The target was an alpha/beta hydrolase from Streptomyces, possibly just one domain of it.

Target sequence: MVVAHSLGTVVAYEALCAERRHRDLTLVTLGSPLGIRNLVLDRLDPAPLSGRARWPGAVRAWTNVADGSDVVALVPELAPAFGEAVRDVRVHNGTHAHDARPYLTAAETGRAIAEALGMPGA

Starting nanobody, numbered sequentially along the chain: QVQLVESGGGLVQPGGSLRLSCAASGFTGEIIALAWFRQAPGKEREGVSWLIEGFGLTTYVDSVKDRFTISRHNANNTVYLQMNMLKPEDTAIYYCAAVELGSDGTGYGGMNYWGQGTQVTVSS

Predicted complex (target, then binder):
Amino acid sequence: MVVAHSLGTVVAYEALCAERRHRDLTLVTLGSPLGIRNLVLDRLDPAPLSGRARWPGAVRAWTNVADGSDVVALVPELAPAFGEAVRDVRVHNGTHAHDARPYLTAAETGRAIAEALGMPGA
Amino acid sequence: QVQLVESGGGLVQPGGSLRLSCAASGFTGEIIALAWFRQAPGKEREGVSWLIEGFGLTTYVDSVKDRFTISRHNANNTVYLQMNMLKPEDTAIYYCAAVELGSDGTGYGGMNYWGQGTQVTVSS
Repeated sequence: MVVAHSLGTVVAYEALCAERRHRDLTLVTLGSPLGIRNLVLDRLDPAPLSGRARWPGAVRAWTNVADGSDVVALVPELAPAFGEAVRDVRVHNGTHAHDARPYLTAAETGRAIAEALGMPGA
Repeated sequence: QVQLVESGGGLVQPGGSLRLSCAASGFTGEIIALAWFRQAPGKEREGVSWLIEGFGLTTYVDSVKDRFTISRHNANNTVYLQMNMLKPEDTAIYYCAAVELGSDGTGYGGMNYWGQGTQVTVSS
């Protein structure tokens, strides 16, 4: 399992694209800037091809969690750029929309982490 | 450094109870999950119980369901595993484990931090 927040999602994405030994990892991204064109998306390694980013080969499942008021998650849905297999989930974090803690208290995040850890009944 | 220290293991008769404790310290980021694992002699380590922080979801492997209870005491930063109706097949080294979202916004792999383990022996 890989869980990442904010700019940590860029580090995680690039690391998981370079990962060759694992193919069953689960990725959970929280408040991710990955979809922001020119500043982030177009500067990724590996670079997108014709506006379509590479799916990280080590990843079996990807849940992306974004608050629509999170200014870092300016593009809150990642499926258009990264593939339809991304499960985009919207949450409402209140006044600290970008902070990690509100994201971590959301039921949707908790379920994604439980699935990633292989918890029984998840 | 991050430390997880287990205690409360011992020898108990079948049908008995034990409470394991895991004292957690040195975390600088958000704890995502806490768990208990066990490893019996000659077997692979297996997950026993999980607690997802923030959301508060708890779950158990079927073999311990309704007998074991995971809980957390926030005042002393301690995780507990209450083990009731113990059976000889529960004999193992029990490990506390945790996943942290680091201050850099990343948490990699499964459980990132592990305790040293505490022995539980269920025998007549």

All structures and binding outcomes described here were computed, not measured.

The first trial changed the binder's Leu101 to Phe and Gly110 to Gln, both in CDR3, and gave a far poorer predicted binder than the starting design. Leu101 had rested against the target's Val3, while Gly110 only grazed the target's Met1. The variant could not be placed reliably on the target, so its contacts were unknown. Both mutations added bulk, and either may have crowded the loop.

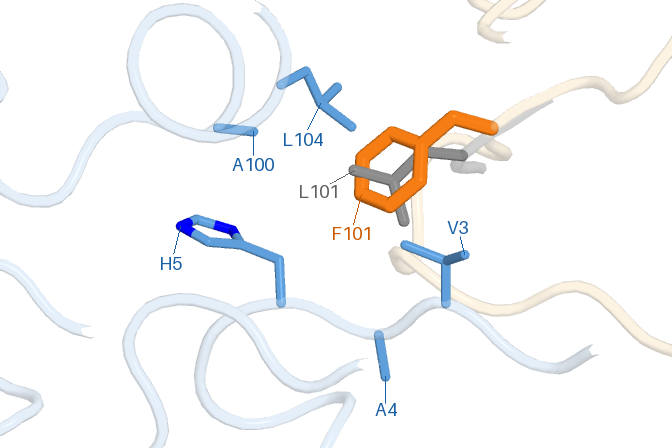
Leu101 to Phe near the target's Val3, His5 and Leu104, with the old side chain in gray, the new one in orange and target residues in blue. Here and below, any dashes link polar atoms that lie close in one sampled model; only those that persist from model to model count as bonds in the text.

The second trial combined Phe55 to Trp and Leu57 to Tyr in CDR2 with Thr106 to Ile in CDR3. The modelled interaction became much stronger. Trp55 kept the contacts with the target's Ala107 and Gly110 and also reached Arg111, while Tyr57 stayed against the target's Met119. Ile106 added the target's Val11 to the existing contact with Gly8. Broader nonpolar coverage may have helped, though no single mutation could be credited. All three were carried forward.

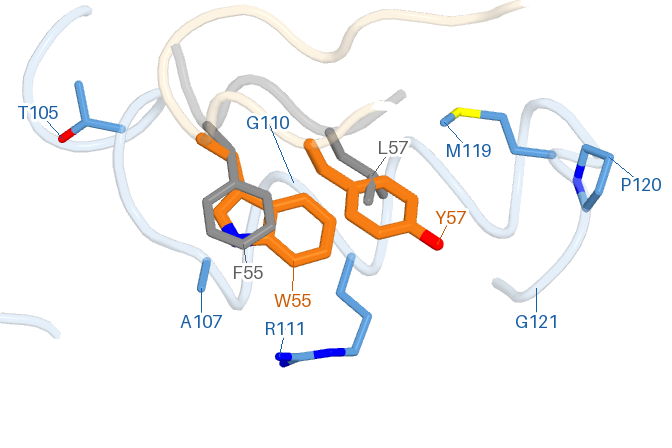
Phe55 to Trp and Leu57 to Tyr, with the target's Ala107, Gly110, Arg111 and Met119.

With Trp50 to Ile in CDR2 and Leu101 to Ile in CDR3, predicted binding was greatly reduced relative to the best design so far. Ile50 still met the target's Met119 but exchanged Pro120 for Ala114. Ile101 only brushed the target's Val3 and Leu104, where leucine had sat firmly, and CDR1 lost nonpolar contacts too. A smaller side chain at 50 and branching nearer the backbone at 101 may have loosened the fit.

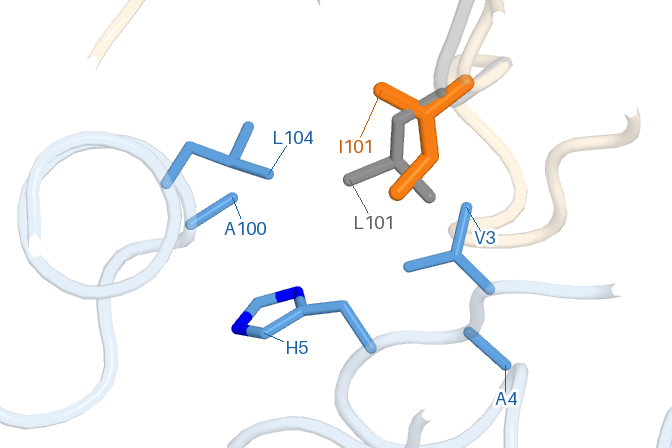
Leu101 to Ile beside the target's Val3, His5 and Leu104.

Next came Ile52 to Asn alone, in CDR2, and this variant was predicted to bind more weakly. Isoleucine had lain against the target's Gly110, Ile113, Ala114 and Met119. Asparagine kept only Gly110 and formed a hydrogen bond to the backbone of the target's Leu104, while neighbouring contacts rearranged. The new bond apparently did not make up for putting a polar amide into a hydrophobic patch.

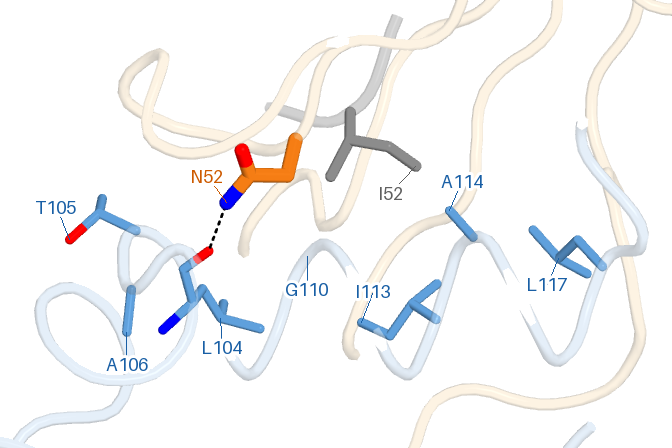
Ile52 to Asn among the target's Leu104, Gly110, Ile113 and Ala114.

Changing Thr59 to Asn in CDR2 together with Leu101 to Met produced a much poorer predicted binder. Thr59 had touched the target's Met119 and Pro120 and hydrogen-bonded to the Pro120 backbone, whereas Asn59 merely grazed Met119. Met101 traded the target's Val3 and Leu104 for His5. Both sites gave up close contacts, so either could have caused the decline.

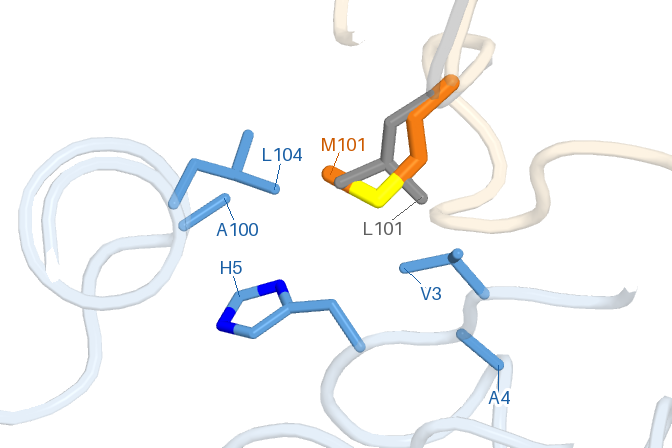
Leu101 to Met, with the target's Val3, His5 and Leu104.

The sixth trial paired Thr28 to Glu in CDR1 with Tyr108 to Gly in CDR3, and predicted binding was improved. Position 28 had no consistent contact with the target before or after, and position 108 only skimmed the target's Met1 and Val2 in both forms. The contacts therefore did not explain the gain, although glycine may have let the loop bend more freely. Both mutations joined the best design so far.

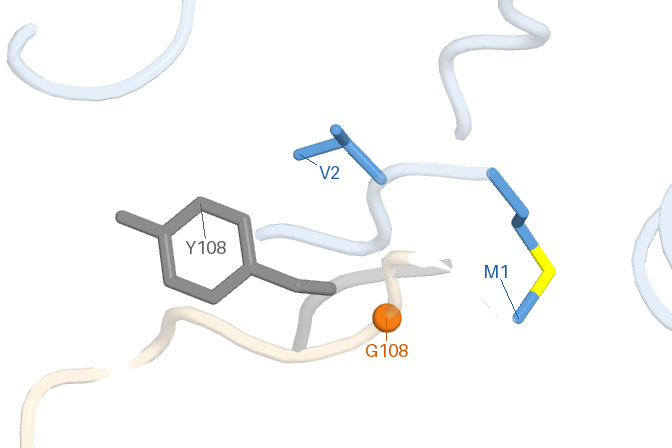
Tyr108 to Gly next to the target's Met1 and Val2.

Ile32 to Phe in CDR1, Trp55 to Leu in CDR2 and Asp104 to Ser in CDR3 were then tried together. The result was predicted to bind far more weakly. Ile32 had nestled against the target's Val3, Leu104 and Ile113, Trp55 had covered its Ala107, Gly110 and Arg111, and Asp104 had hardly reached its Gly8. No dependable complex emerged. A ring may have been too large at 32, but that mutation was not isolated.

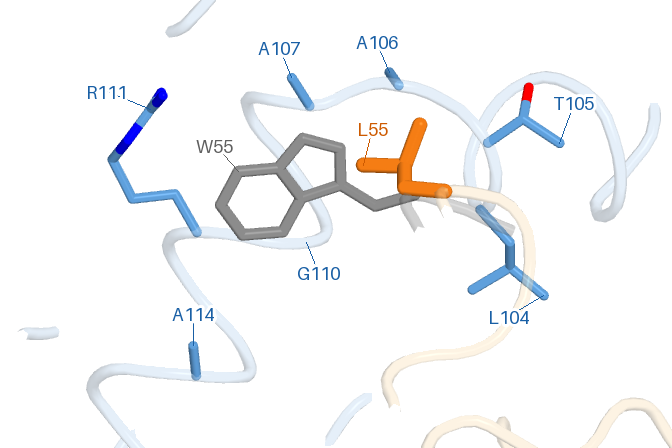
Trp55 to Leu, overlaid on the earlier design's pose near the target's Ala107, Gly110 and Arg111.

The eighth trial made Tyr57 to Asp, Gly105 to Ile and Gly110 to Leu in the binder, and the modelled interaction got much weaker. Tyr57 had leaned on the target's Met119, Gly105 had shared a backbone hydrogen bond with its His5, and Gly110 had lightly touched its Met1 and Leu117. The variant's placement was uncertain. A charge beside methionine, or bulky side chains replacing flexible CDR3 glycines, could have been responsible.

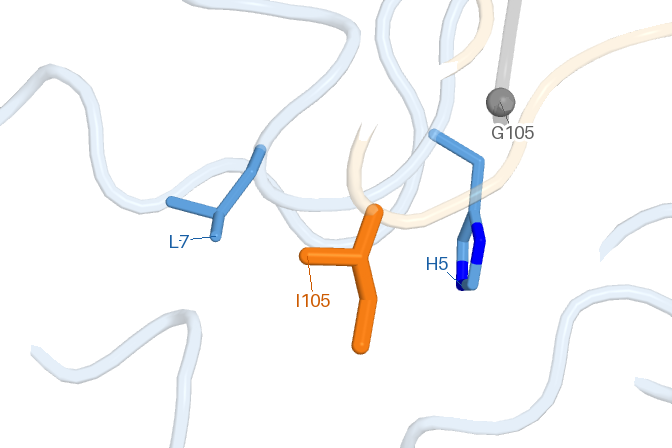
Gly105 to Ile, overlaid on the earlier design's pose beside the target's His5 and Leu7.

Gly105 to Ser, on its own, yielded a far better predicted binder and was carried forward. Glycine's backbone hydrogen bond to the target's His5 disappeared, and serine made no lasting target contact. Elsewhere, the binder's Trp50 gained the target's Leu117, Val99 gained Met1 and Leu101 gained Ala4, while Ile106 left Gly8 and Val11, and Thr59 left Pro120. Serine restricts the backbone more than glycine does, so it probably acted indirectly, by favoring a different arrangement of CDR3.

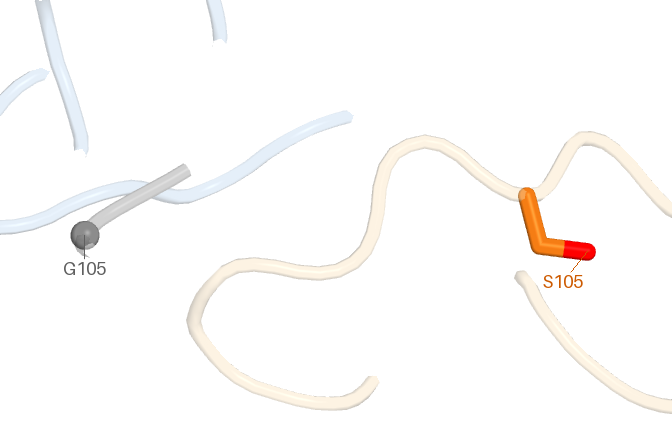
Gly105 to Ser, with the old binder overlaid on the new pose and no target residue near enough to draw.

In the tenth trial, Trp55 to Tyr, Val99 to Ala and Ser103 to Tyr reduced predicted binding. Tyr55 retained the target's Ala107 and Gly110 but not Arg111. In CDR3, the shorter Ala99 scarcely reached the target's Met1, which valine had contacted, and position 103 remained peripheral. The binder's Gly110 and Asn112 also lost hydrogen bonds to the Met1 backbone, suggesting a poorer hold on the start of the target chain.

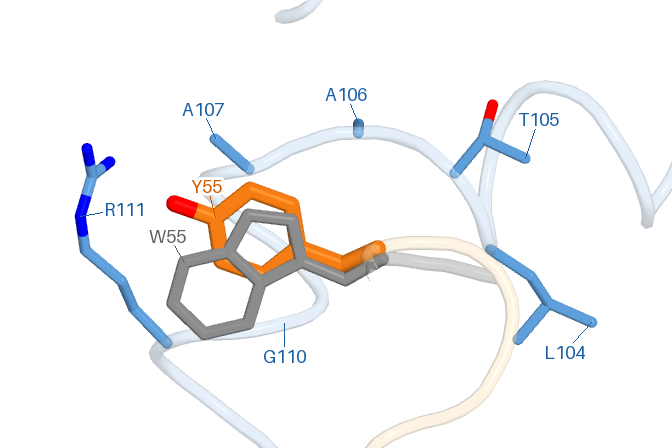
Trp55 to Tyr against the target's Ala107, Gly110 and Arg111.

The binder next received Tyr57 to Leu, Gly110 to Trp and Asn112 to Leu, and predicted binding fell sharply. Tyr57 had contacted the target's Met119, while Gly110 and Asn112 had both bonded to the backbone of its Met1. No trustworthy pose was found. Leucine cannot make asparagine's side-chain hydrogen bond, and tryptophan may not have fitted where the two backbones met. Leucine at 57 seemed a less likely cause, since the starting design had accommodated it.

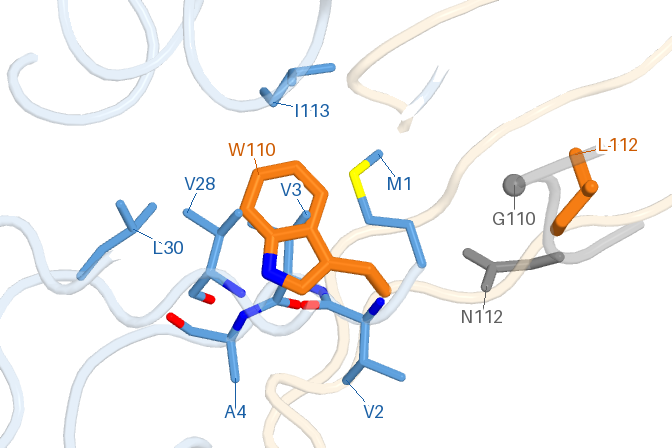
Gly110 to Trp and Asn112 to Leu, overlaid on the earlier design's pose near the target's Met1, Val2 and Val3.

Gly102 to Thr, a single CDR3 mutation, made the modelled interaction weaker. The backbone hydrogen bond to the target's Val3 survived, threonine added a contact with its Ala4, and the binder's Leu101 gained the target's Leu104. These contacts did not account for the loss. One possibility was that a branched residue strained a backbone shape that glycine adopted easily.

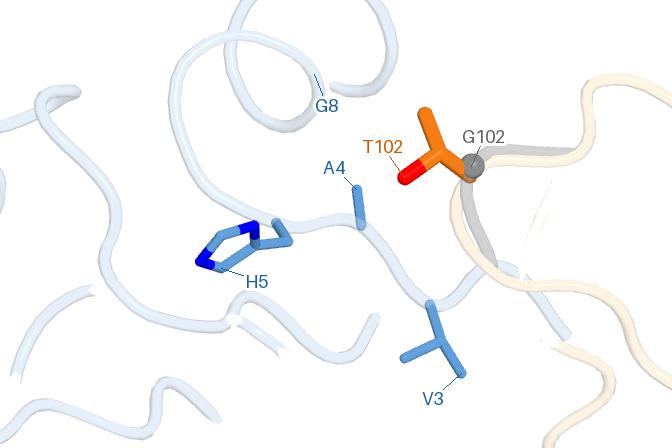
Gly102 to Thr alongside the target's Val3, Ala4 and His5.

At the neighbouring position, Ser103 to Lys alone gave a poorer predicted binder. Both residues made only glancing contact with the target's Met1, Val2 and Val3. However, the binder's Ile106 lost the target's Leu25, and its Gly110 and Asn112 lost their hydrogen bonds to Met1. Those bonds had also vanished in the variant containing Tyr103, so a large side chain here may have disturbed the loop.

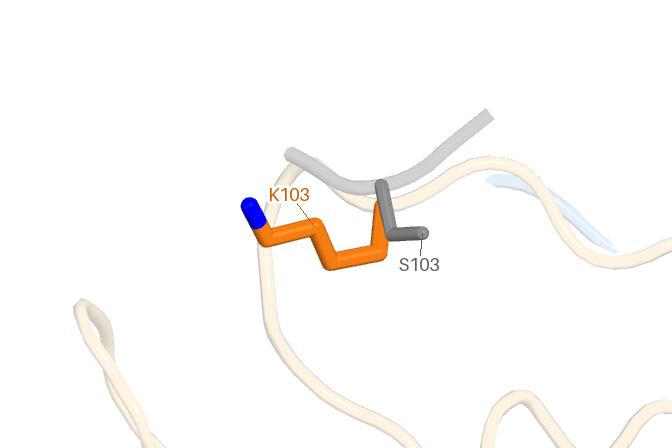
Ser103 to Lys, with no target residue close enough to be shown.

The fourteenth trial combined Trp55 to Phe, Gly108 to Arg and Asn112 to Asp, and the variant was predicted to bind much more weakly. Phe55 kept the target's Ala107 and Gly110 but lost Arg111, and position 108 stayed clear of the target. Asp112 no longer bonded to the target's Met1, and neither did the binder's Gly110. Aspartate lacks asparagine's hydrogen-bond donor, which may have mattered, although the other mutations could have contributed.

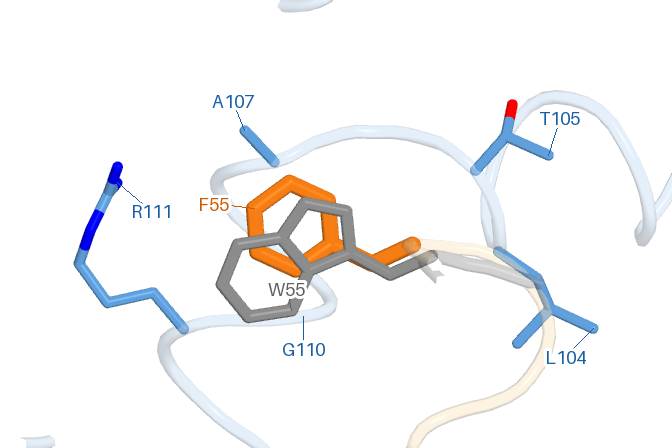
Trp55 to Phe near the target's Ala107, Gly110 and Arg111.

Trp55 to Thr, tried alone, left predicted binding essentially unchanged, and tryptophan was retained. Its close contacts with the target's Ala107, Gly110 and Arg111 gave way to light ones along Leu104 to Ala107 and at Gly110. The large ring thus appeared dispensable, suggesting that the earlier changes at 55 may have mattered less than the mutations accompanying them.

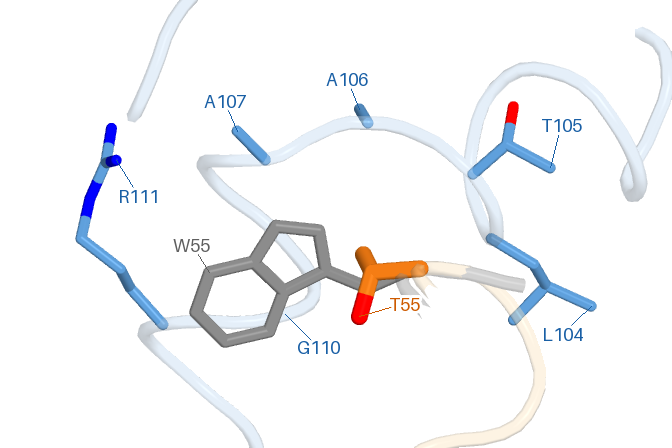
Trp55 to Thr, with the target's Leu104, Thr105, Ala107, Gly110 and Arg111.

The best design overall came from the ninth trial and carried Thr28 to Glu, Phe55 to Trp, Leu57 to Tyr, Gly105 to Ser, Thr106 to Ile and Tyr108 to Gly. It was a far better predicted binder than the starting design, with a confidently modelled interface.

Final sequence: QVQLVESGGGLVQPGGSLRLSCAASGFEGEIIALAWFRQAPGKEREGVSWLIEGWGYTTYVDSVKDRFTISRHNANNTVYLQMNMLKPEDTAIYYCAAVELGSDSIGGGGMNYWGQGTQVTVSS

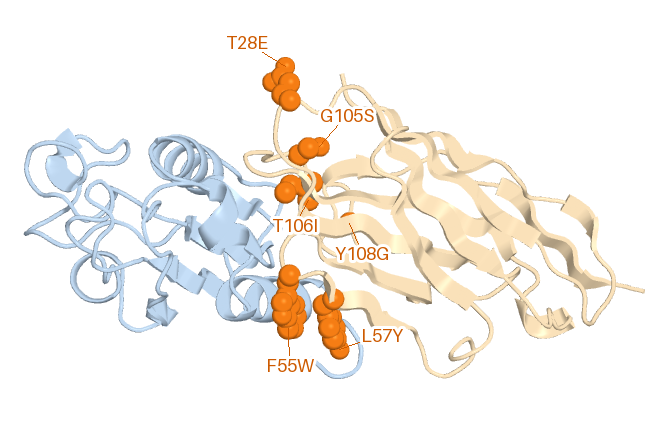
The whole final complex, with the target in pale blue, the binder in pale orange and side chains that differ from the start as orange spheres.

For this target, the predictions favored hydrophobic coverage of the surface around its Ile113, Ala114, Leu117 and Met119, supplied by the binder's Ile52, Trp50, Tyr57 and Met111, with Thr59 alongside. Aliphatic side chains at binder positions 32, 99 and 101 covered the target's Met1, Val3 and Leu104, and Ile106 met its His22 and Leu25. The binder's Glu30 formed a salt bridge with the target's Arg101, though it was never varied. Position 55 accepted either tryptophan or threonine.

The predictions also favored a CDR3 able to hydrogen-bond to the backbone of the target's first residues, with glycine at 102 and 110, asparagine at 112 and serine at 103 and 105. The clearest things to avoid, each tested alone, were polar asparagine at 52, branched threonine at 102 and long, charged lysine at 103. Replacing the binder's Leu101, Gly110 or Asn112 always accompanied much weaker predicted binding, but only in combination with other mutations, so the case for preserving them was less certain.